# Designing a minibinder against a DUF7674 domain-containing protein

The target was a DUF7674 domain-containing protein from Gammaproteobacteria.

Target sequence: MNYPEWDESVSDRVLISEFYDQLLKRYPEVREDIEFNEGLLHLDMASLQRVAEKLCKERKLAELESCFLWVNSLFCRSRNELLNAINVSFLECFLYTPYLSKQEFKNAMPPELYQGYEEIMSYIEELGKQSISQ

Starting binder sequence: SRLERIVEIFRRRVRESGLDDAFEEAVELVKKAKKDDNPEEVADKIVDKLEDVISEKHRKKLKKHLIKALSKGDPEEALEIIYYFVFSYR

Backbone model:
Amino acid sequence: MNYPEWDESVSDRVLISEFYDQLLKRYPEVREDIEFNEGLLHLDMASLQRVAEKLCKERKLAELESCFLWVNSLFCRSRNELLNAINVSFLECFLYTPYLSKQEFKNAMPPELYQGYEEIMSYIEELGKQSISQ
Amino acid sequence: SRLERIVEIFRRRVRESGLDDAFEEAVELVKKAKKDDNPEEVADKIVDKLEDVISEKHRKKLKKHLIKALSKGDPEEALEIIYYFVFSYR
Repeated sequence: MNYPEWDESVSDRVLISEFYDQLLKRYPEVREDIEFNEGLLHLDMASLQRVAEKLCKERKLAELESCFLWVNSLFCRSRNELLNAINVSFLECFLYTPYLSKQEFKNAMPPELYQGYEEIMSYIEELGKQSISQ
Repeated sequence: SRLERIVEIFRRRVRESGLDDAFEEAVELVKKAKKDDNPEEVADKIVDKLEDVISEKHRKKLKKHLIKALSKGDPEEALEIIYYFVFSYR
């Protein structure tokens, strides 16, 4: 008997556990946020995004690339809750203040993560066109 | 500004979900909150606007996070918190 829905849900739970294990090893400075957020994945992902945003602002591109490589490994394997958190609470947030150009993000991101970033940008743009057409 | 960009992106997504009225009321409360306002009172008003959208369990967590953001005078963080709860933690 296949458990496709259970298999996908269990896979995301394992990946979320990997996210938290690696998050605190890589960026121990977010520990207080993680403790305050009490397991709300979107808020914890946003804490990681703020670390990445600071790397953009300070133009620490090697460290940023290392962060993106790690997030990409989660992105490519995630399917549900974790994928949504990466899309909404990590990738989308870079659209608020562009400290890097589109080309600089393309250079810093692995291809899969960059495609996700570009798809979110296009989706938000398309939603804006629907508003205008009314 | 960054705040205006955040609000615009959130409006586009909220329109897709049909929660425009509740979201816009919450946004207005964030924008007009004054430095001298009590952050718990402002957070209570925001949570009240979302009571039909967000479960009681998650409204308590929402209030906790709003108080922290409002205490720092960070309307962008407050808006992001509202957004995450409306779309992910109802």

Nothing here rests on binding measurements; all structures and outcomes are predictions.

## Binder helix 1 and the target's C-terminal helix

The first variant changed the binder's Arg13 to Glu, in helix 1, and predicted affinity stayed about the same. A salt bridge to target Glu92 gave way to two neighbouring negative charges, and packing against target Tyr123 was lost. A new contact between binder Glu80 and target Tyr96 may have compensated. The starting design was retained.

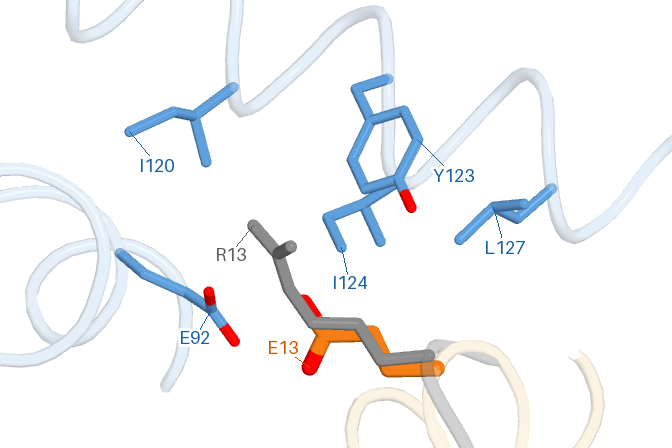
Binder Arg13 to Glu near target Glu92, Tyr123 and Ile124, with the old side chain in gray, the new one in orange and target residues in blue. These views use one predicted model apiece and draw its polar contacts as dashes; the description keeps to bonds found in a majority of the models.

Changing the adjacent Arg12 to Tyr lowered predicted affinity. The ring still lay against target Leu127 and Gly128 and added packing on Ile124, but arginine's hydrogen bond to the Ile124 backbone disappeared. Packing apparently could not replace that bond.

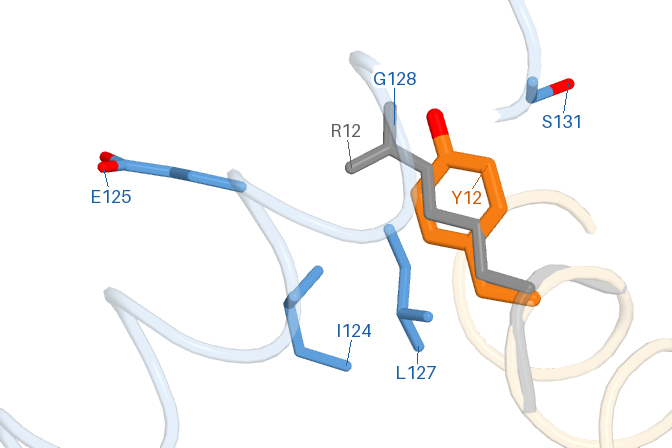
Binder Arg12 to Tyr, with target Ile124, Leu127 and Gly128.

## The faces of binder helices 1 and 5

Two changes in helix 5, Phe85 to Trp and Ser88 to Asn, together gave lower predicted affinity. Tryptophan reached target Leu43 as well as Leu40, while asparagine kept serine's hydrogen bond to target His42 and added one to Asn84. These gains did not explain the decline, and neither change could be singled out.

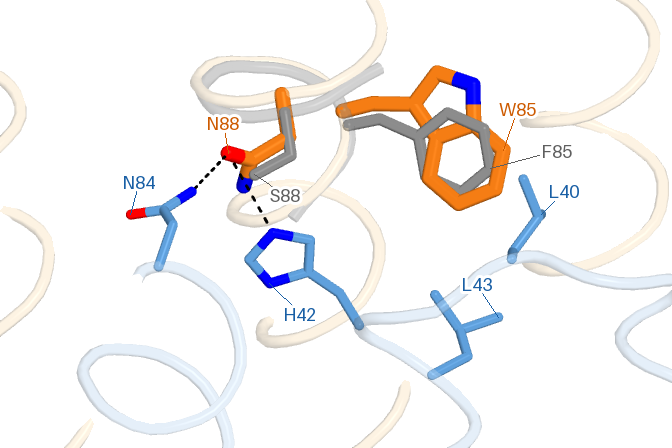
Binder Phe85 to Trp and Ser88 to Asn, with target Leu40, His42, Leu43 and Asn84.

With Ile6 to Thr, in helix 1, predicted affinity was lower. Both residues touched target Tyr96, but the smaller, more polar threonine probably made a poorer partner for the aromatic ring. Nearby, binder Ile9 lost contact with target Glu92.

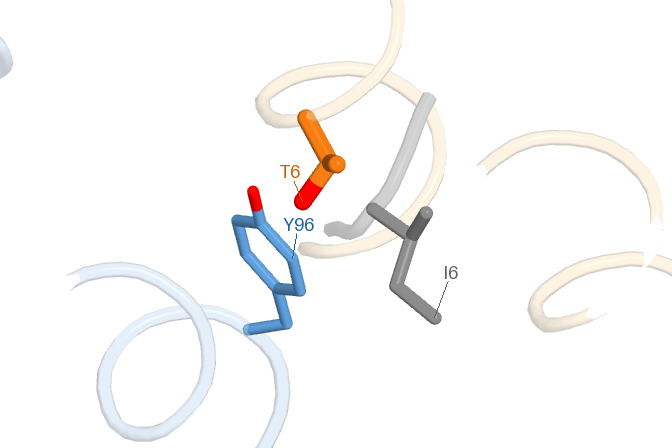
Binder Ile6 to Thr, beside target Tyr96.

Arg12 to Val, in the same helix, reduced predicted affinity. Valine preserved the packing on target Leu127 and Gly128, but its side chain could not donate a hydrogen bond to the Ile124 backbone. Tyrosine had lost that bond too, suggesting that it was part of arginine's value.

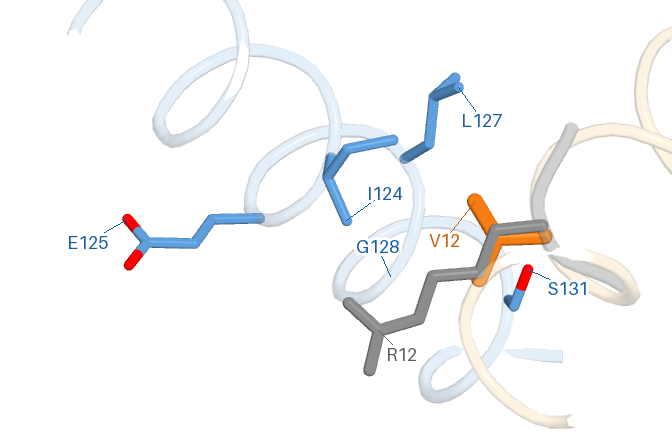
Binder Arg12 to Val, with target Ile124, Leu127 and Gly128.

The variant carrying Ser88 to Gly, in helix 5, had lower predicted affinity. Serine had both packed against and hydrogen-bonded to target His42, whereas glycine only grazed His42 and Asn84. Removing the side chain probably cost useful contact, and glycine's flexibility may have loosened the helix end.

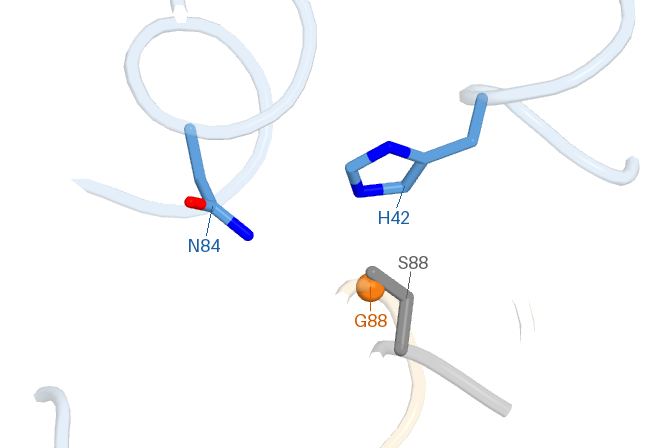
Binder Ser88 to Gly, with target His42 and Asn84.

Changing Ile6 to Met raised predicted affinity, and this variant became the best design so far. Methionine rested on target Tyr96 just as isoleucine had, so no new partner accounted for the gain. Taken with the threonine result, it suggested that a longer, flexible, nonpolar side chain fitted the ring better.

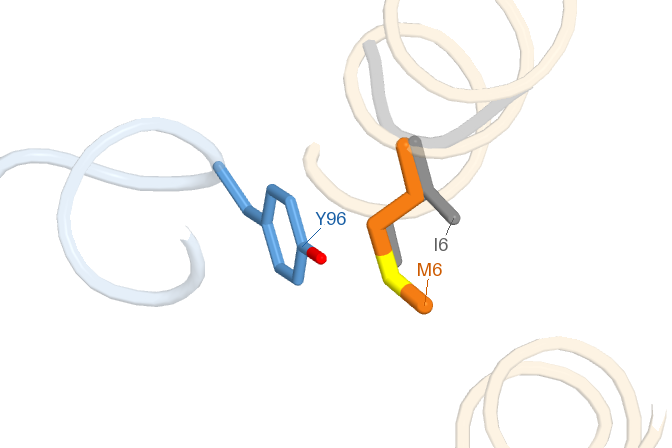
Binder Ile6 to Met, beside target Tyr96.

## Around target Phe36, His42 and Tyr96

On the Met6 design, Lys68 to Ile in helix 4 made predicted affinity far lower. Either side chain packed against target Phe36, so the contacts left this large drop unexplained. One possibility is that lysine's positive charge mattered near target Asp33.

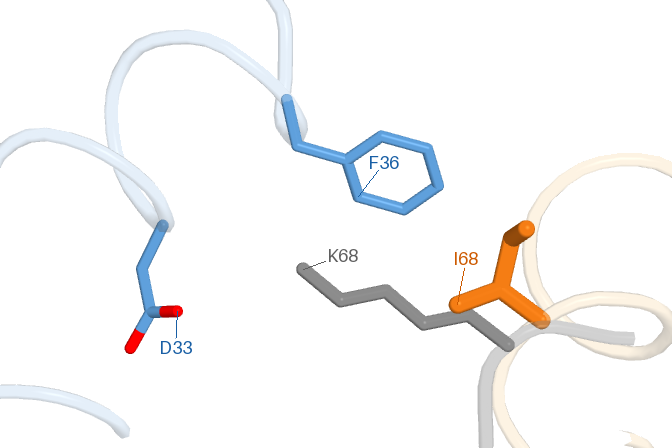
Binder Lys68 to Ile, with target Asp33 and Phe36.

Phe10 to Gln in helix 1 was paired with Ser88 to Ile in helix 5, and predicted affinity fell. Phenylalanine had packed against target Tyr96, which glutamine scarcely reached. Isoleucine stayed against target His42 but gave up serine's hydrogen bond. Either loss could have contributed.

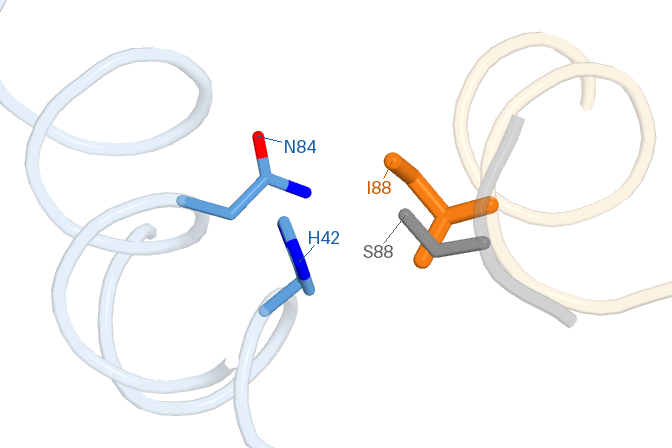
Binder Ser88 to Ile, with target His42 and Asn84.

Tyr89 to Phe, in the binder's C-terminal loop, sent predicted affinity far lower. Tyrosine had nestled against target Leu40 and His42 and hydrogen-bonded to the backbone of Leu41 and His42. Phenylalanine, lacking only the hydroxyl, held no lasting contact with the target. The hydroxyl therefore seemed to anchor the whole ring.

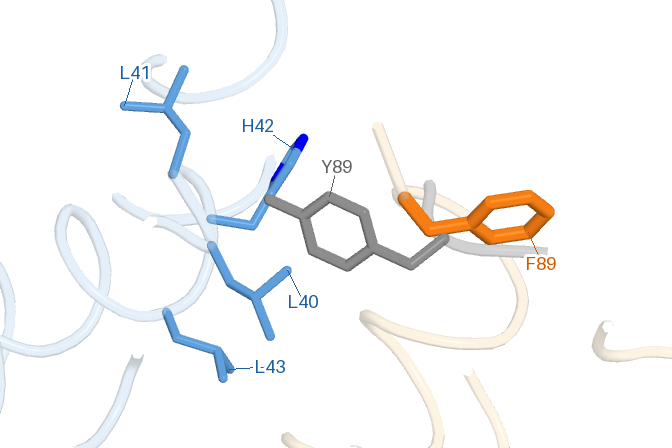
Binder Tyr89 to Phe, with target Leu40, Leu41 and His42.

After the change of Arg5 to Tyr in helix 1, predicted affinity was lower. Tyrosine kept arginine's contact with target Tyr96 and added Leu95, so the packing gave no clear reason. The missing positive charge may have mattered against this acidic target.

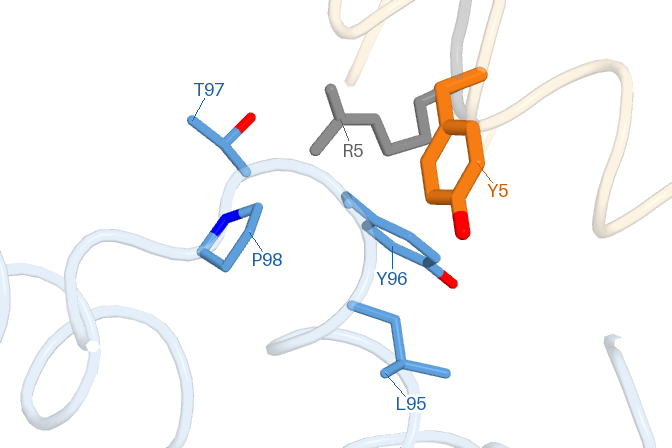
Binder Arg5 to Tyr, with target Leu95 and Tyr96.

In helix 4, Lys64 to Ser lowered predicted affinity. Lysine had lain against target Phe36, hydrogen-bonded to its backbone and formed a salt bridge with Glu38. Serine merely brushed Phe36, presumably lacking both the reach and the charge for that role.

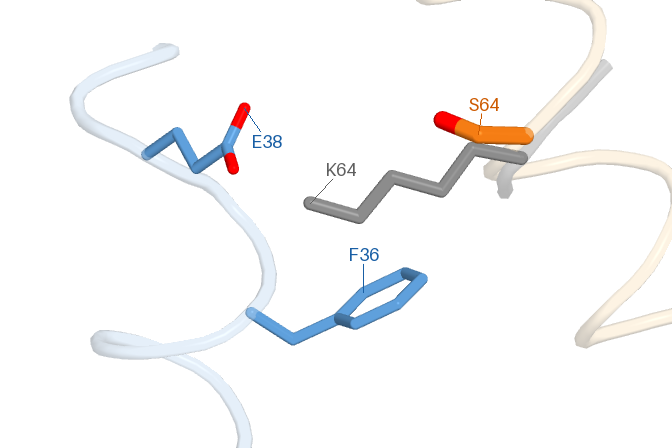
Binder Lys64 to Ser, with target Phe36 and Glu38.

Ile9 to Leu, in helix 1, left predicted affinity below that of the best design so far. Leucine retained contact with target Leu95, Tyr96 and Ile124 but no longer met Glu92. Since the two side chains are the same size, the position of the branch probably mattered.

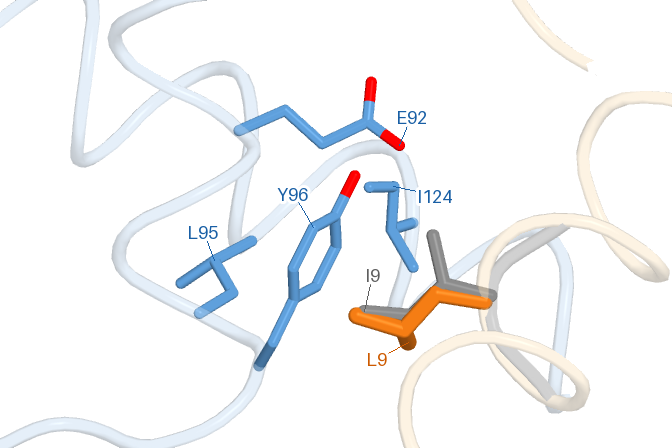
Binder Ile9 to Leu, with target Glu92, Leu95, Tyr96 and Ile124.

## Binder helices 4 and 5 along the target's Phe36 to Arg50 stretch

Combining Glu41 to Ala in binder helix 3 with Ser88 to Ile gave higher predicted affinity, and both changes joined Met6 in the best design so far. Neither residue at position 41 made a persistent target contact. Isoleucine again packed on target His42 without serine's hydrogen bond, while binder Glu80 gained a hydrogen bond to target Tyr96. Alanine might have steadied its helix or eased charge repulsion, and isoleucine might have packed better, but their effects could not be separated. The result did suggest that Phe10 to Gln had burdened the earlier pairing.

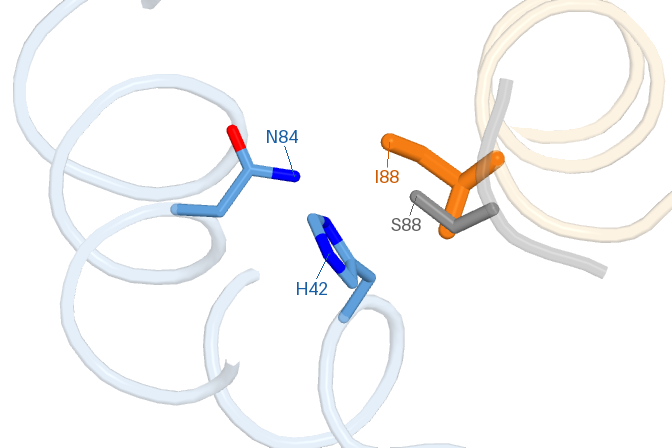
Binder Ser88 to Ile, beside target His42 and Asn84.

Next came Tyr84 to Ile in helix 5, which raised predicted affinity and was carried forward. Tyrosine had touched target Leu43, Ala46 and Ser89, whereas isoleucine sat against His42 and Leu43. Helix 1 also changed partners: binder Arg2, Arg5 and Met6 left target Tyr96, and Arg2 gained hydrogen bonds to the backbone of target Leu95 and Thr97. The smaller side chain may have let the binder settle differently on the target.

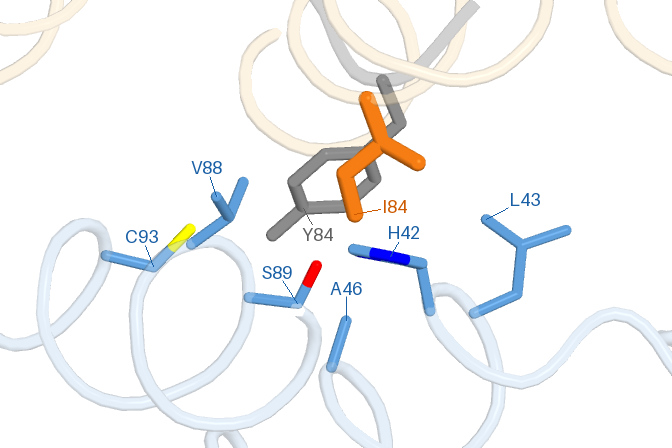
Binder Tyr84 to Ile, with target His42, Leu43, Ala46 and Ser89.

When Glu77 to Asp and Glu80 to Asp were made together in helix 5, predicted affinity dropped. Both glutamates had formed salt bridges with target Arg50. Asp77 kept its bridge but lost its packing, while Asp80 lost both its bridge and its contact with target Cys93. Binder Arg2 also gave up its new backbone bonds. Shorter reach was a plausible cause, though neither change was tested alone.

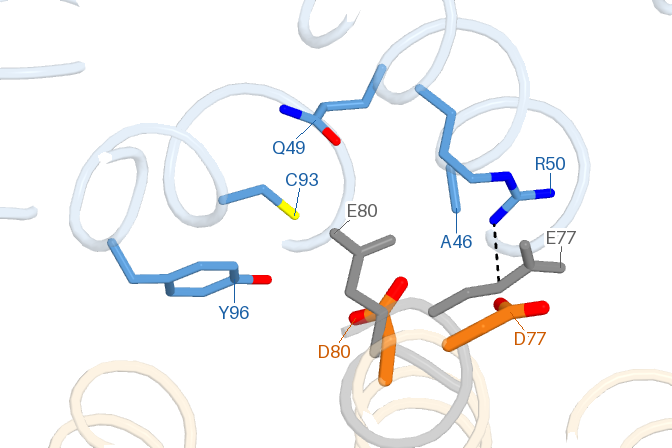
Binder Glu77 to Asp and Glu80 to Asp, with target Ala46, Arg50, Cys93 and Tyr96.

Lys64 to Pro, in helix 4, produced lower predicted affinity. Like serine, proline hardly met target Phe36 and lost both the backbone hydrogen bond and the salt bridge to Glu38. It may also have strained the helix, and binder Arg2 again lost its bonds to the target backbone.

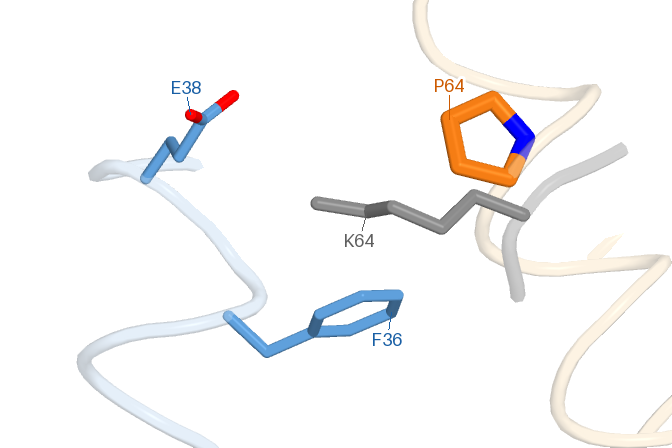
Binder Lys64 to Pro, with target Phe36 and Glu38.

## The whole interface

The best design overall carried Ile6 to Met, Glu41 to Ala, Tyr84 to Ile and Ser88 to Ile. Its predicted affinity was far higher than that of the starting design, and its interface was modelled with confidence.

Final binder sequence: SRLERMVEIFRRRVRESGLDDAFEEAVELVKKAKKDDNPEAVADKIVDKLEDVISEKHRKKLKKHLIKALSKGDPEEALEIIYIFVFIYR

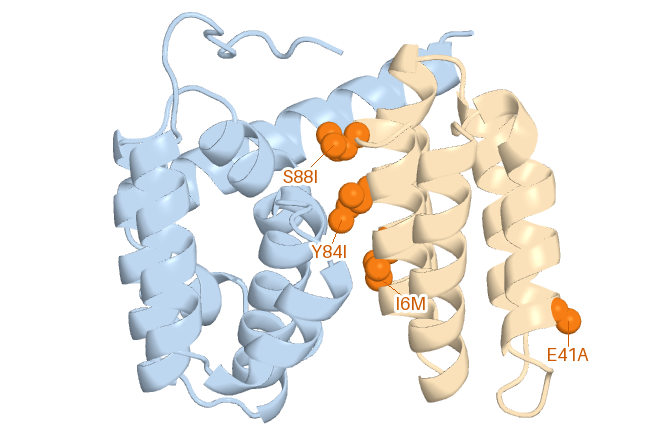
The final complex, with the target in pale blue, the binder in pale orange and side chains that differ from the start as orange spheres.

The predictions favored binder side chains able to hydrogen-bond to the target's backbone: Tyr89 at Leu41 and His42, Lys64 at Phe36, and Arg12 at Ile124. They also favored long charged residues facing opposite charges. In the final model, binder Lys64 paired with target Glu38, binder Lys68 with target Asp33, binder Arg5 and Arg12 with target Glu125, and binder Glu77 and Glu80 with target Arg50. Not every salt bridge appeared essential, since binder Arg13 tolerated charge reversal.

For nonpolar packing, the predictions favored Met at binder position 6 and Ile at 9 and 84. Support for Phe at 10 and 85, and for Ile88 alongside Ala41, came only from paired changes. The changes most clearly to avoid were removing the hydroxyl of Tyr89 and replacing Lys68 with isoleucine. The predictions also disfavored threonine at 6, glycine at 88, short residues at 64, and tyrosine in place of Arg5 or Arg12, even where its ring added packing.